Biochemist: The target is a Tat pathway signal protein from Haloferax: MNRRHFLASTGAIATTAIAGCSALSNFGKKLNVTIINRDQERRFVWLELLRKNADELDEATVFDGEIQIPAASDTEASVVKRDDIAESRPYVVRIDILNVRRRIAPYHFYPDCVGEDGPEERLYIDISTADDGRTHVDFNQNGC

The starting binder is a nanobody, numbered sequentially along its chain: EVQLVESGGGLVQAGGSLRLSCVASGITKGLDRMAWYRQPPGNERDWVATIPDTRLYYADSVKGRFTVSRDNAKNTLYLQMNSLEPEDTATYYCWDWSEKIWGQGTLVTVSS

Predicted complex (target, then binder):
């Protein structure tokens, strides 16, 4: 799974003898974001996608903005999708939630669906509240 | 230490205009990651506009009618509201995402 995709960047590209095509293979692919709200209150979040290794901070920002996620119902979580939000590249992902004072640790996103045969990347951001009343954010990426 | 004070609200007839101000005191980093929210009578606080470093985002209901601007020399965020409609009636708040604080709000009433 992940080793096959790593080997596709090294192994399948190694059968073509050049690894340089892996950087070019990512230009057409996009990152999609899905935000899941499990709380029965509407959430407003600030989402930032920052390119890794940018020389200047203002050029690092690929996406920054506020997203509203409706309240969950009794039976299902609420979901908001932002498709094609950015090119499929490494990012630092930051999220803040309105009225949640606790800082949420940044997520370090690395594309793992490289090559033409892999699916598009989807980052999942899952918002819930623990039994102690603390709001949690879990990050996950789709499988390849 | 940072405080936000909104002003400029009032009574206005439909089709009219108002400009709201949000003055930030005690700020040392400029006016980054700011937002305008509003709370209609009897309803939850709702998003109006967000001001990141380089891009502006507006709720669909206010696009083309509302414009956000800032004056960093005065530490002031502005909301220019044009073509006001009765459903724009609300208490308007500014929010600082970095400091995680609200202003006190300023009431806008739009009459038919």
């Amino acid at each position: 799974m992940n080793r096959r995709h790593f080997l596709a960047s090294t192994g399948a590209i190694a059968t073509t003898a050049i690894a340089g095509c892996s950087a070019l293979s990512n230009f057409g692919k996009k990152l999609n974001v899905t935000i899941i709200n499990r709380d029965q209150e509407r959430r407003f979040v600030w989402l930032e996608l920052l390119r890794k290794n940018a020389d200047e901070l203002d050029e690092a920002t690929v996406f920054d903005g506020e997203i509203q996620i409706p309240a969950a119902s009794d039976t299902e979580a609420s979901v908001v999708k932002r498709d094609d939000i950015a090119e499929s590249r490494p990012y630092v992902v930051r999220i803040d939630i309105l009225n949640v004072r606790r800082r949420i640790a940044p997520y370090h996103f690395y594309p793992d669906c490289v090559g033409e045969d892999g699916p598009e990347e989807r980052l999942y951001i899952d918002i819930s509240t623990a039994d102690d009343g603390r709001t949690h954010v879990d990050f996950n990426q789709n499988g390849c | 230490e940072v405080q936000l004070v909104e002003s400029g609200g009032g009574l206005v007839q439909a089709g009219g205009s108002l400009r709201l101000s949000c003055v930030a005191s005690g700020i040392t980093k400029g006016l980054d990651r700011m937002a305008w929210y509003r709370q209609p009578p009897g309803n939850e606080r709702d998003w109006v506009a967000t001001i990141p470093d380089t891009r502006l985002y507006y709720a669909d209901s206010v696009k083309g009618r509302f414009t956000v601007s800032r004056d960093n020399a005065k530490n002031t965020l502005y909301l220019q509201m044009n073509s006001l409609e009765p459903e724009d009636t609300a208490t308007y708040y500014c929010w600082d995402w970095s400091e995680k604080i609200w202003g006190q709000g300023t009431l806008v009433t739009v009459s038919s």

Structural biologist: All structures and binding outcomes here are computed predictions, not measurements.

Biochemist: What does Arg33→Phe do in the binder's CDR1?

Structural biologist: Arg33 rests against target Trp46 and forms a salt bridge with target Asp96. The swap is predicted to be strongly deleterious, with no reliable binding pose. Phenylalanine could plausibly pack against tryptophan, but it cannot replace the charge.

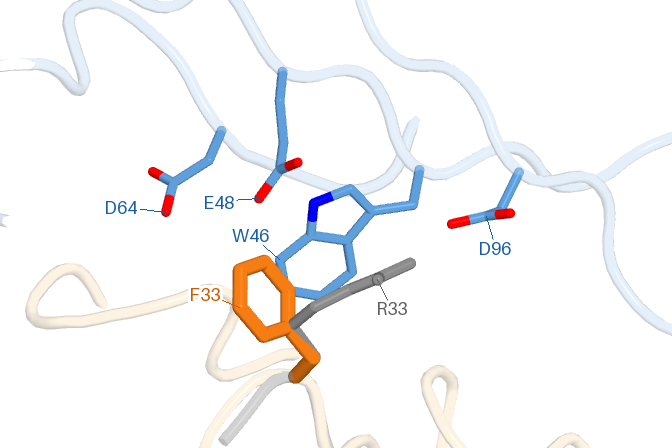
Arg33→Phe is overlaid on the earlier pose near target Trp46 and Asp96, with the old side chain gray, the new orange and target residues blue. The close-ups each come from a single predicted structure, whose polar contacts are dashed; only those that persist from model to model count as bonds in the text.

Biochemist: And Thr50→Val in CDR2?

Structural biologist: Thr50 touches target Trp46 and hydrogen-bonds to target Glu66. The variant scores far below the template, our best design so far, and cannot be placed confidently. Valine is similar in shape, so the missing hydroxyl is the likely cause.

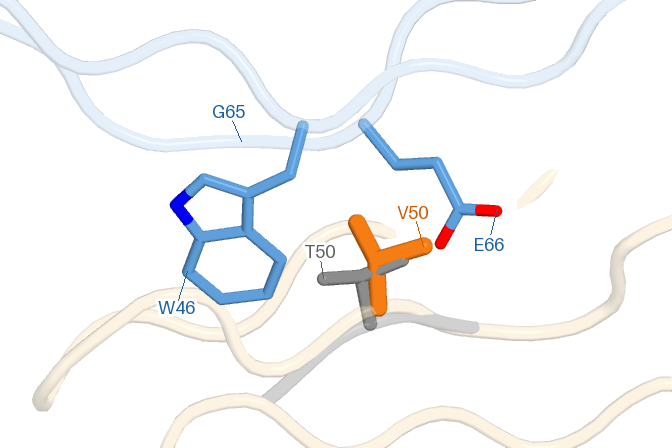
Thr50→Val is overlaid on the template's pose beside target Trp46 and Glu66.

Biochemist: What about Trp97→Asn in CDR3?

Structural biologist: Trp97 spans the target's Val45, Trp46, Asp96, Ile97 and Leu98, and hydrogen-bonds to its Glu66. This is a predicted loss, and the pose becomes uncertain. A small polar side chain probably cannot cover that largely hydrophobic patch.

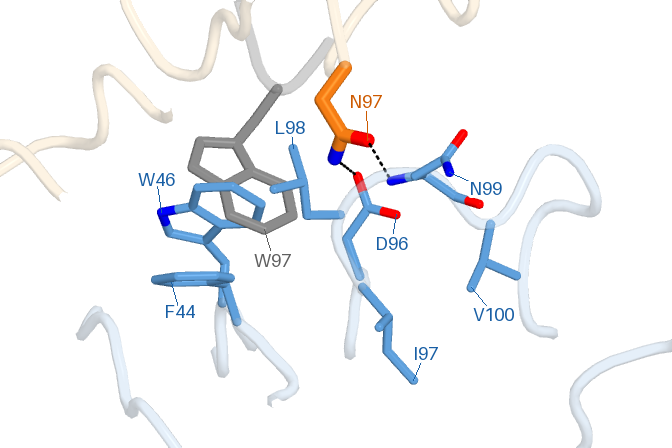
Trp97→Asn is shown among target residues including Trp46, Ile97 and Leu98.

Biochemist: How does Thr50→Asn/Lys100→Ile fare?

Structural biologist: Thr50 meets target Trp46 and Glu66. Lys100, in CDR3, pairs with the target's Asp96, hydrogen-bonds to its Val100 backbone and leans on its Arg101. A large loss is predicted, with no dependable pose. Either swap could disrupt polar contacts, and this trial cannot separate them.

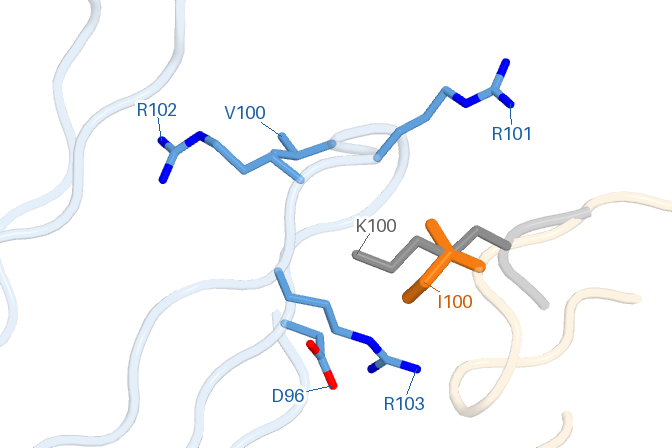
Lys100→Ile is shown near target Asp96, Val100 and Arg101.

Biochemist: What happens with Asp53→Asn in CDR2?

Structural biologist: Asp53 has no consistent partner on the target. The swap is predicted to be beneficial and enters the template. The Asn53 backbone hydrogen-bonds to target Asp64, and binder Thr54 now touches and hydrogen-bonds to that residue too. Removing a negative charge probably lets the loop approach this acidic surface.

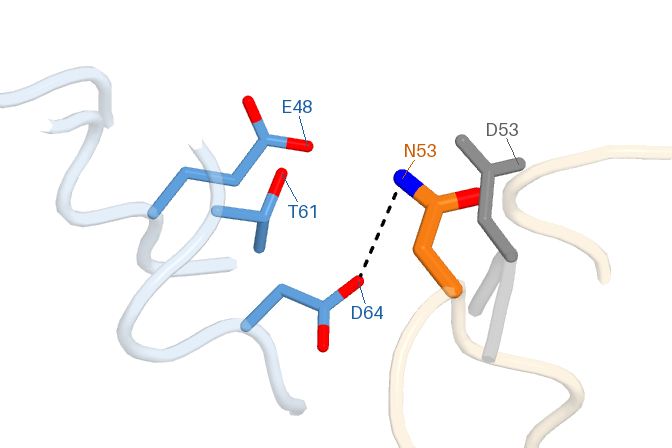
Asp53→Asn is shown with target Glu48, Thr61 and Asp64.

Biochemist: And Trp95→Lys in CDR3?

Structural biologist: Trp95 lies against target Leu98. Lysine scores far below the template, leaving the binding mode unresolved. The leucine presumably suits a broad nonpolar ring better than a flexible, charged chain.

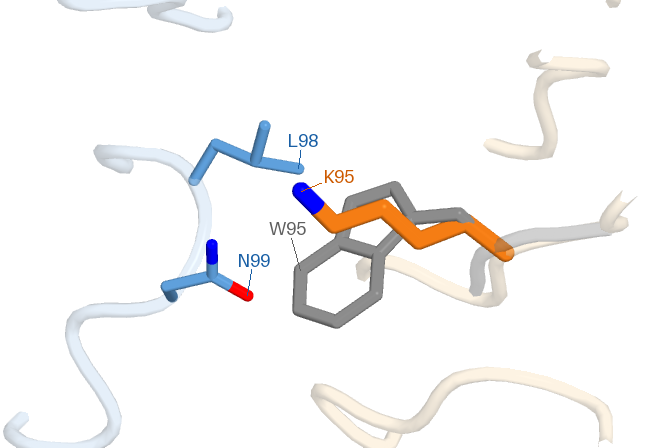
Trp95→Lys is overlaid on the template's pose near target Leu98 and Asn99.

Biochemist: What comes of Arg33→Tyr/Trp97→Asn?

Structural biologist: In this template, Arg33 touches the target's Trp46 and bridges to both its Glu48 and Asp96, while binder Trp97 covers the patch around target Leu98. The pair is predicted to be strongly deleterious, and no convincing pose emerges. Losing the salt bridges and the large ring may both contribute.

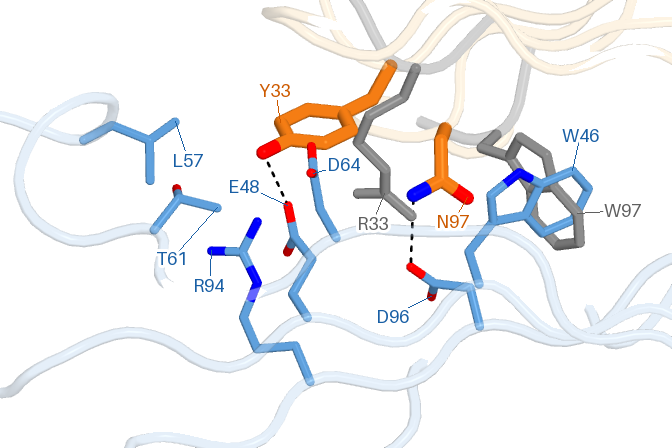
Arg33→Tyr/Trp97→Asn is shown with target Trp46, Glu48 and Asp96.

Biochemist: How about Lys29→Ser/Tyr57→Ser?

Structural biologist: Lys29 in CDR1 makes no lasting contact, and Tyr57 in CDR2 now only grazes target Asp64 and Gly65. This is a predicted gain, so both swaps carry forward. Neither serine engages the target consistently, so the contacts do not explain the gain or show which swap matters.

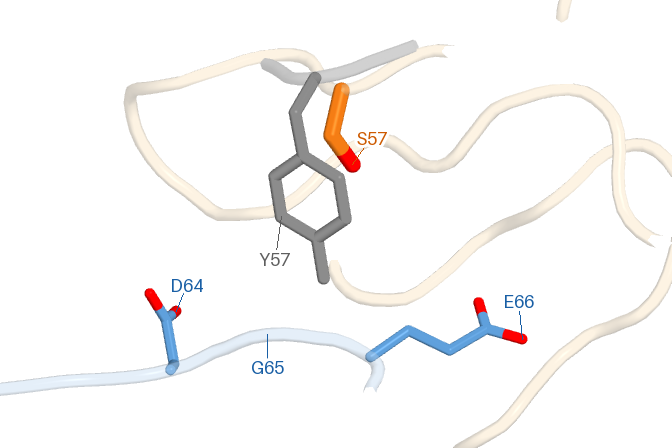
Tyr57→Ser is shown beside target Asp64, Gly65 and Glu66.

Biochemist: What does Ala35→Arg/Lys100→Tyr do?

Structural biologist: Ala35 in CDR1 brushes target Glu66, and Lys100 holds target Asp96, Val100 and Arg101. The variant scores far below the template and has no trustworthy pose. Arginine may crowd the space alanine occupies, and tyrosine cannot make lysine's salt bridge. Either could be responsible.

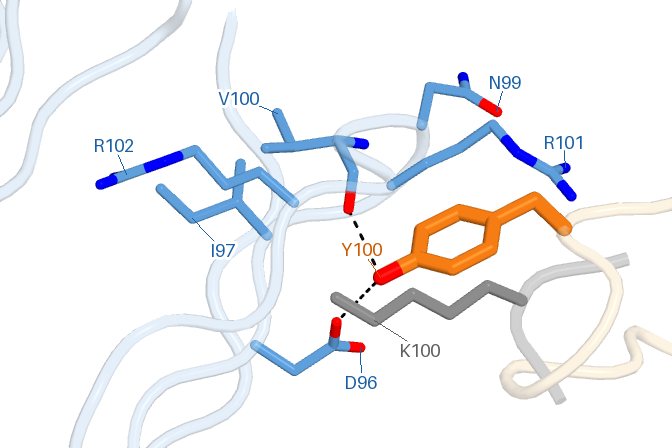
Lys100→Tyr is shown near target Asp96, Val100 and Arg101.

Biochemist: And Trp95→Asn/Lys100→Leu?

Structural biologist: Trp95 covers target Leu98, while Lys100 engages target Asp96 and the loop just beyond. The predicted loss is large, and the binder's placement is uncertain. Leucine keeps some of lysine's nonpolar bulk without its charge, but the missing tryptophan ring could be enough to explain the result.

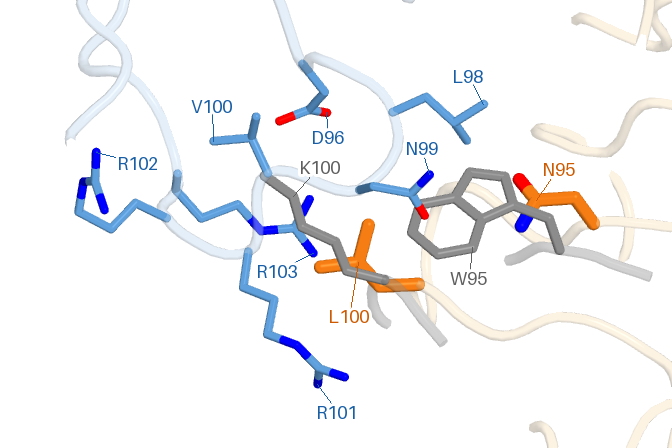
Trp95→Asn/Lys100→Leu is shown with target Asp96, Leu98 and Arg101.

Biochemist: What about Arg33→Ser?

Structural biologist: Arg33 sits on the target's Trp46 and pairs with its Glu48 and Asp96, though close to its positively charged Arg94. The swap is predicted to be deleterious. Serine still touches Trp46, and binder Thr54 gains a hydrogen bond to the target's Asp64 backbone, but both salt bridges vanish. Taken with the aromatic replacements, this suggests that the charge matters here.

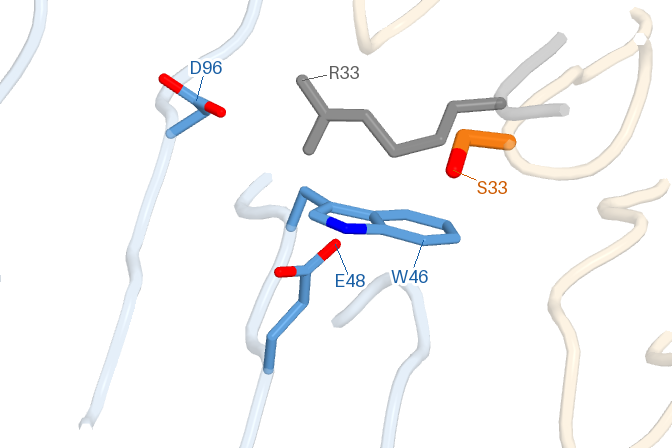
Arg33→Ser is shown beside target Trp46, Glu48 and Asp96.

Biochemist: How does Ile51→Ser in CDR2 fare?

Structural biologist: Ile51 makes only glancing contact with target Trp46. The swap is predicted to be neutral, so the template keeps isoleucine. Serine finds no stable partner, and binder Arg33 is no longer close to target Arg94, with no evident net benefit. This side chain seems to contribute little to the interface.

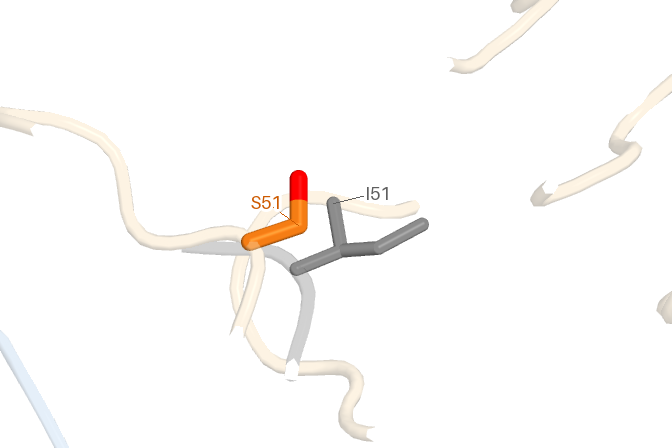
Ile51→Ser is shown with no target residue near enough to draw.

Biochemist: And next door, Pro52→Gly?

Structural biologist: Pro52 presses against target Trp46. Glycine scores above the template and is kept. It only skims target Trp46 and Asp64, so direct contacts do not account for the gain. A more flexible backbone may let CDR2 settle more comfortably.

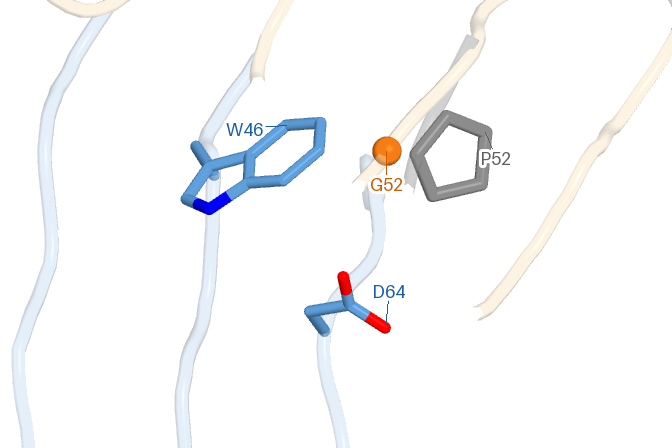
Pro52→Gly is shown with target Trp46 and Asp64.

Biochemist: What happens with Asn53→Tyr?

Structural biologist: Asn53 now touches target Asp58 and hydrogen-bonds to target Thr61, while its backbone bonds to target Asp64. Tyrosine brings a predicted gain and joins the template. It keeps the backbone bond and trades the other contacts for packing against target Leu57. The ring probably adds hydrophobic contact while, like asparagine, avoiding the original negative charge.

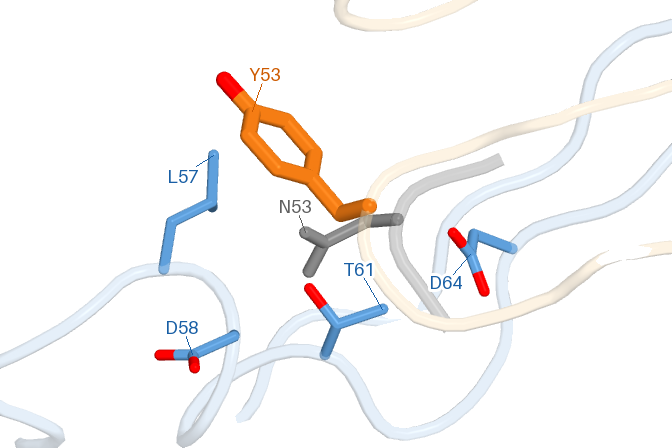
Asn53→Tyr is shown among target Leu57, Asp58, Thr61 and Asp64.

Biochemist: What does Ser57→Tyr do?

Structural biologist: Ser57 has no persistent target contact. Restoring tyrosine is predicted to be deleterious, so serine stays. The tyrosine lies against target Asp64 and Gly65 and hydrogen-bonds to the aspartate's side chain and backbone. However, binder Arg55 loses its hydrogen bond to the target's Val62 backbone and its contact with target Phe63. The new interactions apparently displace more useful ones.

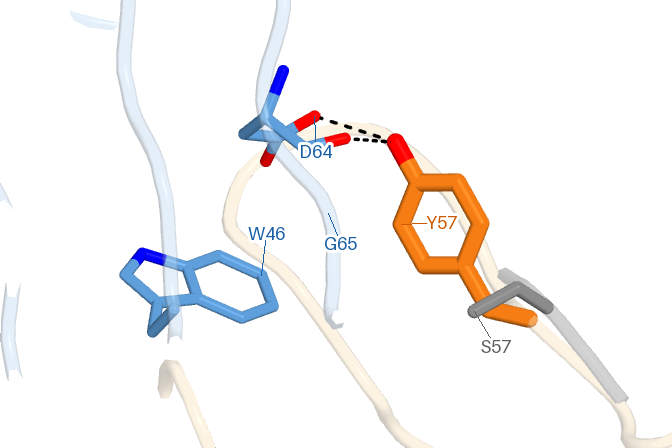
Ser57→Tyr is shown near target Trp46, Asp64 and Gly65.

Biochemist: Which design is best overall?

Structural biologist: The one carrying Lys29→Ser/Pro52→Gly/Asp53→Tyr/Tyr57→Ser. It scores far above the start, and its predicted interface is confident.

Its sequence is: EVQLVESGGGLVQAGGSLRLSCVASGITSGLDRMAWYRQPPGNERDWVATIGYTRLSYADSVKGRFTVSRDNAKNTLYLQMNSLEPEDTATYYCWDWSEKIWGQGTLVTVSS

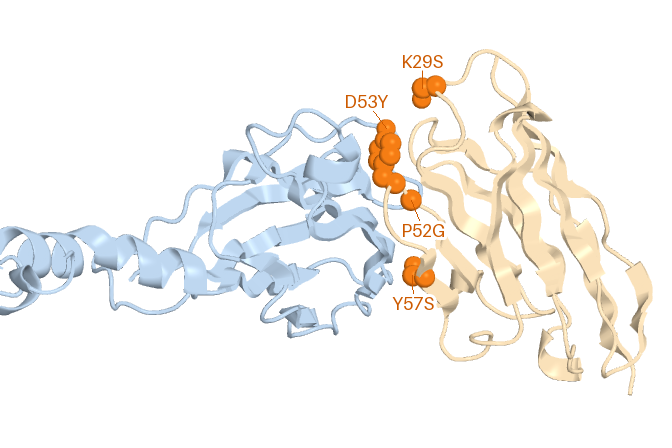
The whole final complex shows the target in pale blue and the binder in pale orange, with side chains that differ from the start as orange spheres.

Biochemist: So what does this target want from a binder?

Structural biologist: The predictions favor aromatic cover for its hydrophobic patch and complementary partners for its acids. That means binder Trp95 and Trp97 over target Leu98, binder Arg33 reaching target Glu48 and Asp96, and the hydroxyl of binder Thr50 facing target Glu66. Binder Lys100 also pairs with target Asp96 and looks worth keeping, although no trial changes it alone.

The framework makes modelled contacts too, untested by these swaps. Its Tyr37 and Trp47 meet target Phe44 and Glu66, its Glu44 and Asp46 pair with target Arg42, and its Trp102 meets target Leu98 and Asn99.

In CDR2, the predictions favor glycine at 52, an uncharged residue at 53, preferably tyrosine reaching target Leu57, and a small serine at 57, with binder Thr54 and Arg55 engaging the target stretch around Asp64. They disfavor an acid at 53, polar replacements for the CDR3 tryptophans, losing the charge at 33 or the hydroxyl at 50, and bulk at 57 that gains contacts at a neighbor's expense.